# A minibinder at the strand edge of a LiaF-like domain

## The starting interface

The starting design was a 76-residue minibinder whose first strand paired with a strand near the N-terminus of its target, the cell wall-active antibiotics response LiaF-like C-terminal domain-containing protein of *Corynebacterium durum*. Structures and outcomes alike were computed rather than measured, with each swap judged by how a predictive model rated the interface.

Target sequence: MFQGSIDVSTSDANALDENYAVSNGQVTLNLQDLKPLDKDKTVNVYVDVGTVSVTLPDDVPVEMTAKDSVTLTTPSHKTYNESASGKKLTLNVQVNNGPVTIAE

Starting binder sequence: STTIRQTVDPDGRVTFRLTLPSGVVADFAPLPEKYAPEAPRFVIAVAEAVAGLSPEEQRAEIARREAEFLAELERR

Predicted complex (target, then binder):
Amino acid sequence: MFQGSIDVSTSDANALDENYAVSNGQVTLNLQDLKPLDKDKTVNVYVDVGTVSVTLPDDVPVEMTAKDSVTLTTPSHKTYNESASGKKLTLNVQVNNGPVTIAE
Amino acid sequence: STTIRQTVDPDGRVTFRLTLPSGVVADFAPLPEKYAPEAPRFVIAVAEAVAGLSPEEQRAEIARREAEFLAELERR
């Protein structure tokens, strides 16, 4: 499993992989500028030891499940931008040891 | 530590930058968006393959693997 950091910034959901997995390190998704989706997309993010940081879009419906060892020790399930047009982005995020940081 | 940065410009082209603990930085050729999911897997494989090499060997092997990857994409 990859050790290090993966930093992704995209305006197009088709550029997202379905899975990001890191054993030790960080995954950062900057989705602030994401355009409306034309089909549903699911992205799974897994970090064993480290962090995940996600910046959410303003104009895309998002369903997020997030679990970490810091503040989200019970899995968090939230929806964002429910009134936005377009298809839904589903984010499933897990960090076994470390935090998940979500910015709107 | 090893860092992979993926960015997508407004034109839809996807760029990757690999930074290795040795200090080697590789900027991979911009790719059409349709290759964006496959390209991170390629960059990860390159990072793992060169991890034990000297900086000069890392640069050479990265360049060789990128040339092979691009040639494969053109054959599609």

Backbone hydrogen bonds joined binder Thr2, Ile4 and Gln6 to target Ser5, Asp7 and Ser9. At one end of this pairing, binder Thr2, Ile4 and Ile44 gathered around target Phe2. At the other, binder Glu33 and Ala36 met target Asn14 and Ala15, while binder Arg41 formed a salt bridge with target Asp17.

Each variant was made from, and compared with, the best design so far, called the reference. Residues below belong to the binder unless assigned to the target.

## The paired strand and its flanks

The first variant changed Thr2 to Glu, just ahead of the first strand, where threonine had rested on target Phe2 and shared a backbone hydrogen bond with target Ser5. It ranked far worse, and the binder could no longer be placed reliably. A carboxylate was probably a poor neighbour for the aromatic ring.

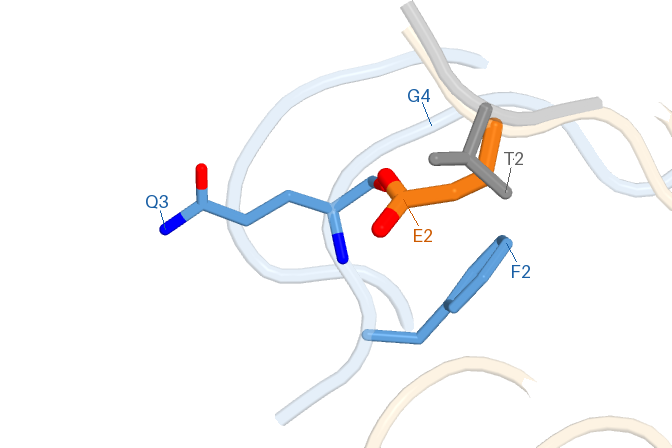
Thr2 to Glu, with the old side chain in gray, the new one in orange, and target Phe2, Gln3 and Gly4 in blue. Only one of the repeated predictions is pictured each time, with dashes for its possible hydrogen bonds; the text counts only contacts that most of the models share.

Arg5 to Glu, Pro37 to Glu and Leu73 to Ile were tried together. Arg5 had lain against target Asp7 from the first strand, Pro37 in the first helix had grazed target Asn14, Leu16 and Asp17, and Leu73 in the second helix had made no lasting contact. The combination was predicted to weaken binding greatly and gave no dependable pose. Added negative charge near two target aspartates was a plausible cause, although no single swap could be blamed.

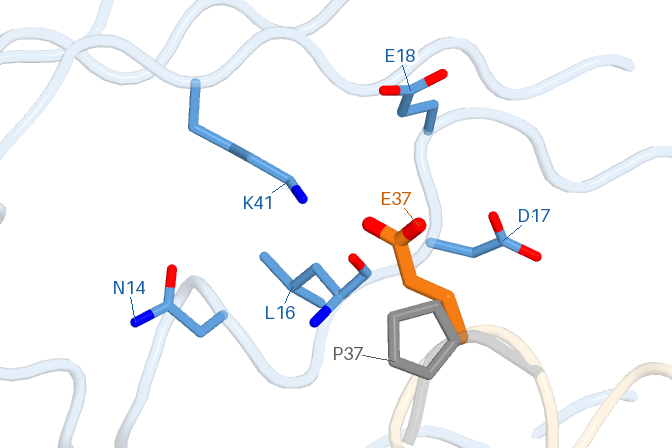
Pro37 to Glu, superimposed on the reference pose near target Asn14, Leu16 and Asp17.

Another variant combined Val8 to Tyr, Pro37 to Lys and Arg41 to Asn. Val8 in the first strand had touched target Thr10, Pro37 had sat at the rim of the interface, and Arg41 had reached target Asp17 from the first helix. This design ranked far below the reference, with its position on the target unresolved. Asparagine could not preserve the salt bridge, and tyrosine may have been too bulky, but their effects were not separated.

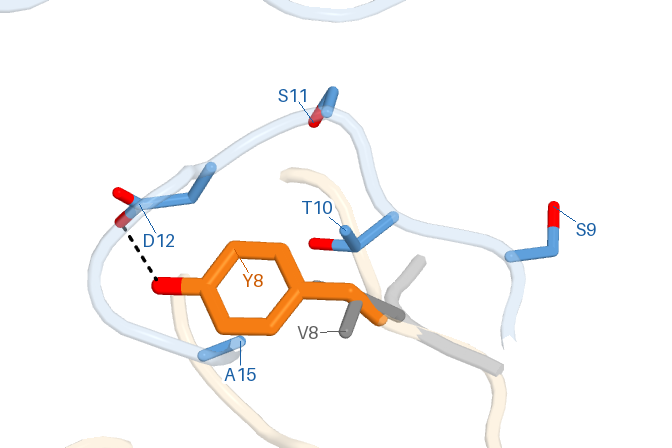
Val8 to Tyr beside target Ser9, Thr10, Ser11, Asp12 and Ala15.

Next came Thr2 to Lys, Thr3 to Asn and Glu33 to Ala. The threonines had leaned on target Phe2 and Ser5 respectively, while Glu33, in a loop, had touched target Asn14 and lain close to the like-charged target Asp12. The variant ranked better and became the reference.

Lys2 kept the threonine's contacts and also reached target Gln3, and Asn3 hydrogen-bonded to target Ser5 and Asp7. Ala33 only brushed the target, while Pro40 gained a contact with target Asp17. The new hydrogen bonds, the lysine's reach and the relief of charge repulsion could each have contributed.

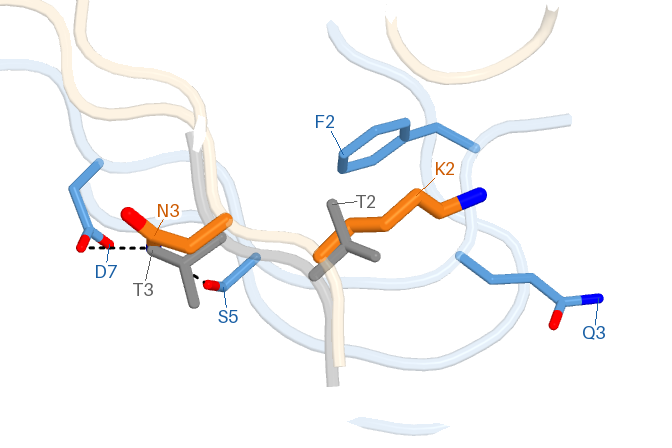
Thr2 to Lys and Thr3 to Asn with target Phe2, Gln3, Ser5 and Asp7.

## The helix facing target Phe2

Ile44 to Gln replaced a side chain of the first helix that had packed against target Phe2. The swap was predicted to strengthen binding and was carried forward. Gln44 still lay against the ring, while Lys2 no longer packed against target Gln3, nor Pro40 against target Asp17. These contacts did not explain the gain, though a flexible side chain with a polar tip may have suited the site better than a branched hydrocarbon.

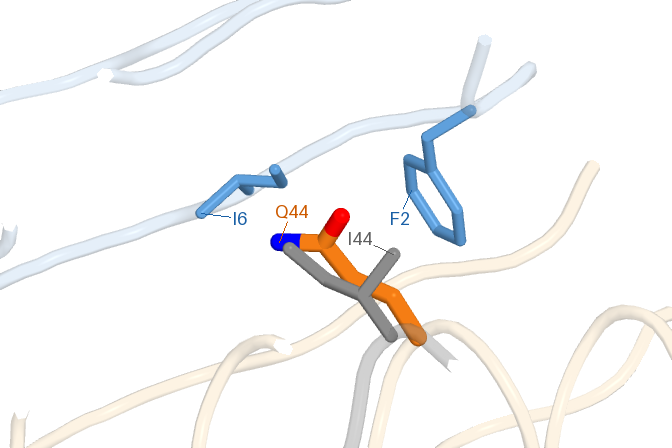
Ile44 to Gln next to target Phe2 and Ile6.

One helical turn further along, Glu48 to Gly removed a side chain that had only skimmed target Phe2 and Gln3. The result ranked worse. Gly48 made no consistent contact, so the cost may have come from losing a marginal interaction, from glycine's tendency to loosen a helix, or from both.

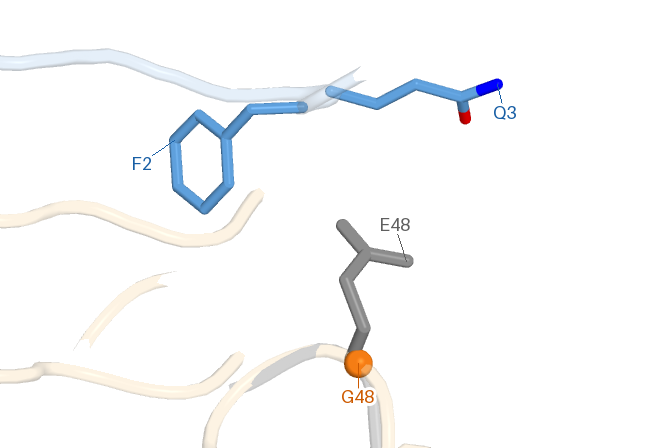
Glu48 to Gly near target Phe2 and Gln3.

## Side chains along the strand pairing

Gln6 to Arg was combined with Val14 to Asp and Glu48 to Ala. Besides pairing with target Asp7 and Ser9, Gln6 had touched target Val8 and hydrogen-bonded to the backbone of target Ala15. Val14, on the second strand, had rested on that same alanine, whereas Glu48 was peripheral. Predicted binding fell sharply, and no credible complex emerged. Two new charges may have disrupted the close fit around target Ala15, although the three swaps could not be disentangled.

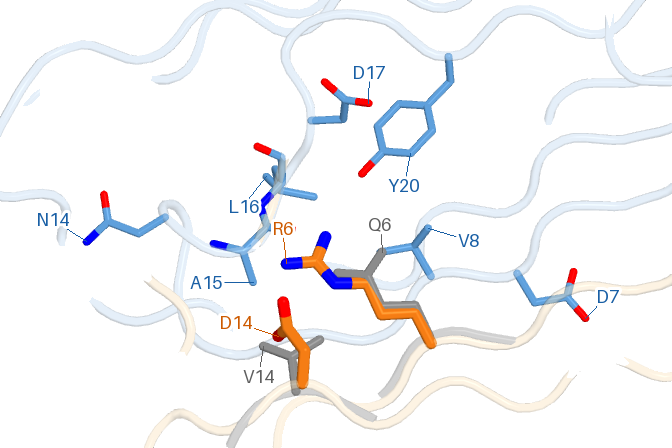
Gln6 to Arg and Val14 to Asp, overlaid on the reference pose with target Asp7, Val8 and Ala15.

Ile4 to His altered a strand residue that had pressed on target Phe2 while its backbone bonded to target Ser5 and Asp7. This single swap ranked far worse and left the binding mode uncertain. Isoleucine is hydrophobic and favours strands, so a polar imidazole probably served both the packing and the pairing less well.

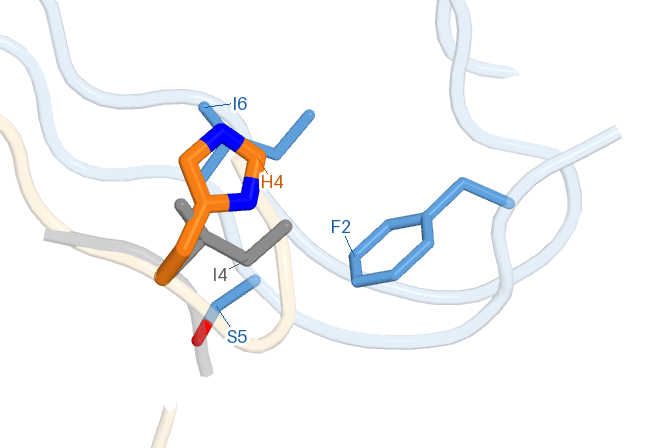
Ile4 to His, superimposed on the reference pose beside target Phe2, Ser5 and Ile6.

At the next position, Arg5 to Tyr exchanged the basic side chain lying on target Asp7 for a neutral aromatic one. The variant ranked far worse, with no well-defined placement. Together with the earlier variant containing Glu5, this suggested that positive charge was useful beside the target's acidic strand.

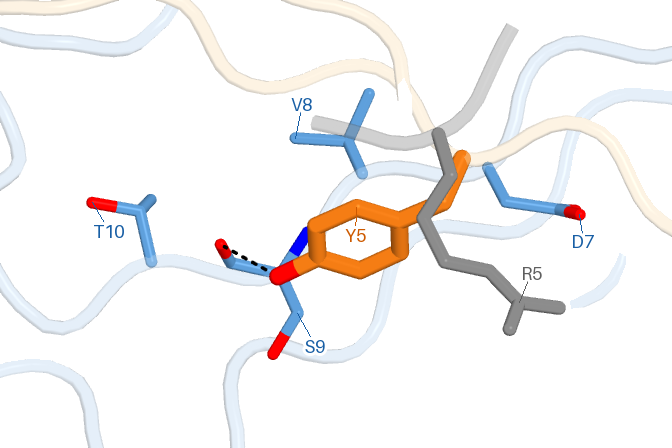
Arg5 to Tyr alongside target Asp7, Val8, Ser9 and Thr10.

## Around the target's N-terminus

Lys2 to Ile replaced a residue that, in the reference, touched target Phe2, hydrogen-bonded to the backbone of target Gln3 and paired with target Ser5. Binding was predicted to be much weaker. Ile2 retained the ring contact and the pairing but lacked the bond to target Gln3. Since glutamate had also fared badly here, the position appeared to favour a long, positively charged hydrogen-bond donor.

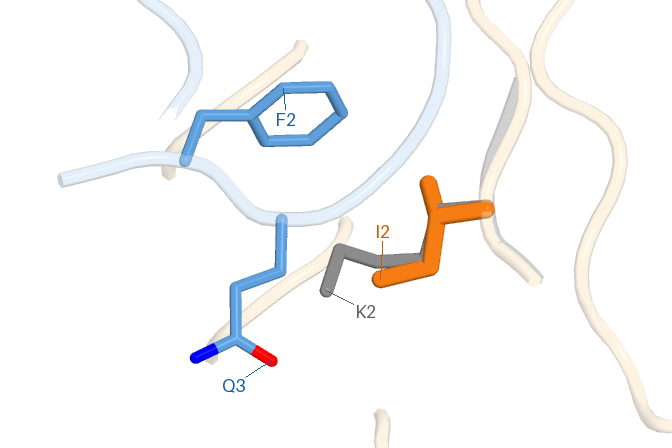
Lys2 to Ile beside target Phe2 and Gln3.

Ile4 to Val, Ala36 to Phe and Glu48 to Leu were introduced at once. Ile4 had packed against target Phe2, the loop residue Ala36 had sat on target Ala15, and Glu48 had made only glancing contact. The design ranked far worse and had no trustworthy pose. Valine may have left a gap beside the ring, or phenylalanine may have crowded target Ala15, but none of the swaps was tested alone.

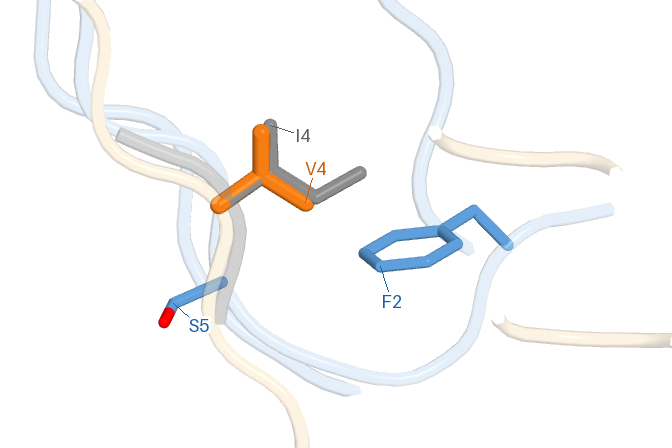
Ile4 to Val, overlaid on the reference pose with target Phe2 and Ser5.

Glu48 to Arg reversed the charge of the helix residue at the fringe of target Phe2 and Gln3. It ranked worse than the reference. Arg48 found no stable partner, although Lys2 regained its packing against target Gln3. Because arginine is comfortable in helices, the losses with both glycine and arginine pointed to some contribution from glutamate itself, which its faint contacts did not reveal.

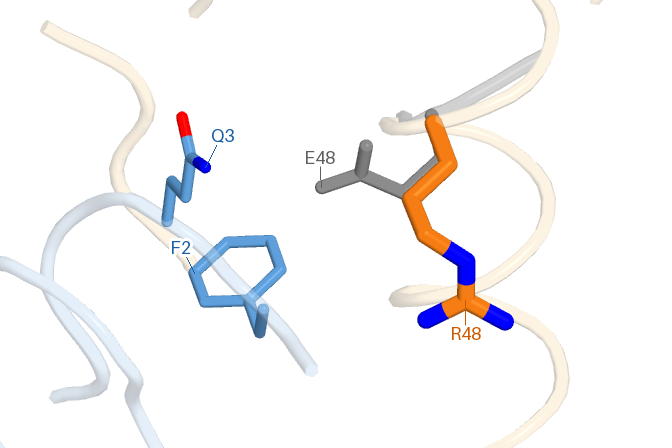
Glu48 to Arg near target Phe2 and Gln3.

A further variant joined Lys2 to Glu, Asn3 to Ser and Pro37 to Asp. Lys2 had engaged target Phe2, Gln3 and Ser5, Asn3 had hydrogen-bonded to target Ser5 and Asp7, and Pro37 had lightly touched target Asn14 and Asp17. The set was predicted to weaken binding severely, leaving the binder without a settled position. Glu2 had already ranked poorly on its own. In addition, serine may have been too short for the asparagine's bonds, and Asp37 may have repelled target Asp17.

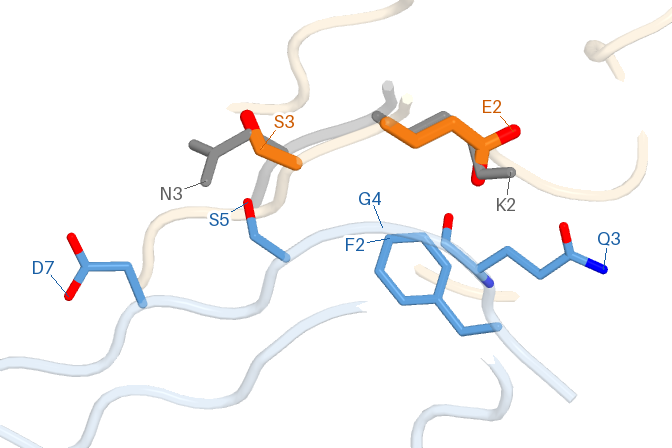
Lys2 to Glu and Asn3 to Ser with target Phe2, Gln3, Ser5 and Asp7.

## The contacts with target Ala15 and Phe2

Ile4 to His, Val8 to Ser and Ala36 to Ser put polar groups in place of side chains that had met target Phe2, Thr10 and Ala15, respectively. The variant ranked far worse, and its docking was uncertain. His4 alone had been enough for such a drop, so little could be inferred about either serine.

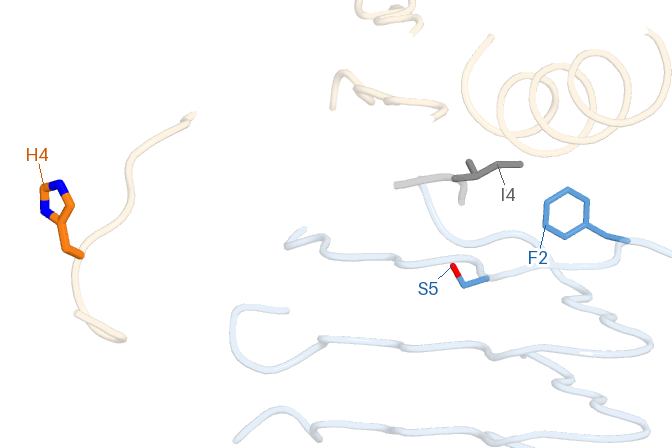
Ile4 to His in the triple variant, laid over the reference pose beside target Phe2 and Ser5.

Ala36 to Val modestly enlarged the loop residue resting on target Ala15. This design ranked far better and took over as the reference. Val36 touched both Ala15 and Asp17 of the target. Elsewhere, Glu48 gained a hydrogen bond to the backbone of target Gln3, and Arg5 lost its packing against target Asp7. Valine probably filled space that alanine had left open, without the bulk of the phenylalanine tried earlier.

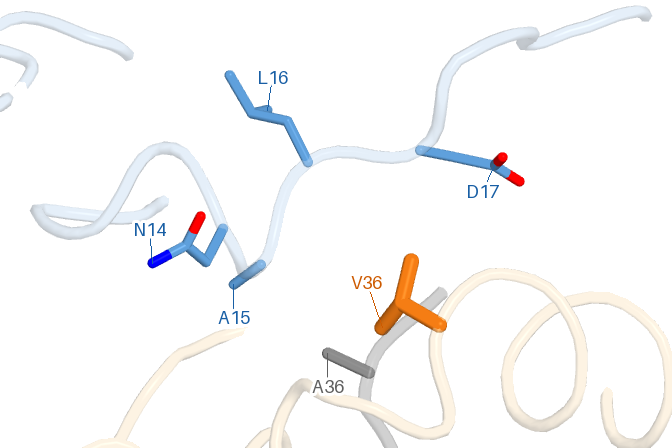
Ala36 to Val with target Asn14, Ala15, Leu16 and Asp17.

Gln44 to Ile restored the starting residue at a helix position where glutamine by then contacted both Phe2 and Ile6 of the target. The reversion ranked worse and was not kept. Ile44 reached only target Phe2, and Glu48 lost its bond to target Gln3, although Val8 gained a backbone hydrogen bond with target Ser9. Glutamine was thus preferred in two backgrounds, perhaps because of its longer reach.

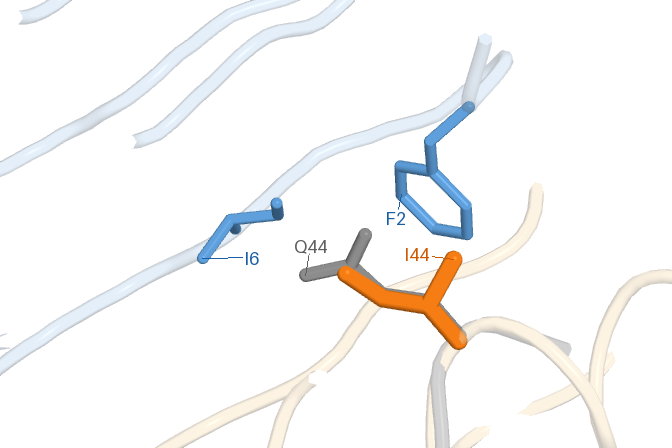
Gln44 to Ile next to target Phe2 and Ile6.

## The interface as a whole

The best design carried Thr2 to Lys, Thr3 to Asn, Glu33 to Ala, Ala36 to Val and Ile44 to Gln. It ranked far better than the start, and its interface was predicted with confidence.

Final binder sequence: SKNIRQTVDPDGRVTFRLTLPSGVVADFAPLPAKYVPEAPRFVQAVAEAVAGLSPEEQRAEIARREAEFLAELERR

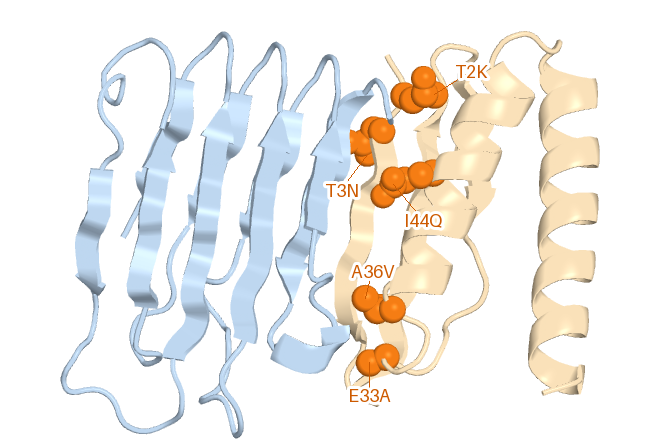
The final complex, with the target in pale blue, the binder in pale orange and the side chains that differ from the start as orange spheres.

The predictions favoured a binder strand paired with target Ser5, Asp7 and Ser9 and supported at both ends. Along it, the best design used amide side chains for hydrogen bonding at Asn3 and Gln6, and a compact Val8 against target Thr10. Around target Phe2, the preferred set was a long, basic Lys2, a hydrophobic Ile4, a flexible Gln44 and an acidic Glu48. Around target Ala15 and Asp17, the clearest preference was for a small, branched hydrophobic residue at position 36. Val14, a neutral Ala33 and the Arg41 salt bridge completed that end, although these positions, like 3, 6 and 8, were varied only in combination.

The predictions disfavoured glutamate or isoleucine at position 2, histidine at 4, tyrosine in place of Arg5, and glycine or arginine at 48. More tentatively, the combined swaps argued against a bulky ring at 8 or 36 and against acidic side chains facing the target's Asp7, Asp12 and Asp17.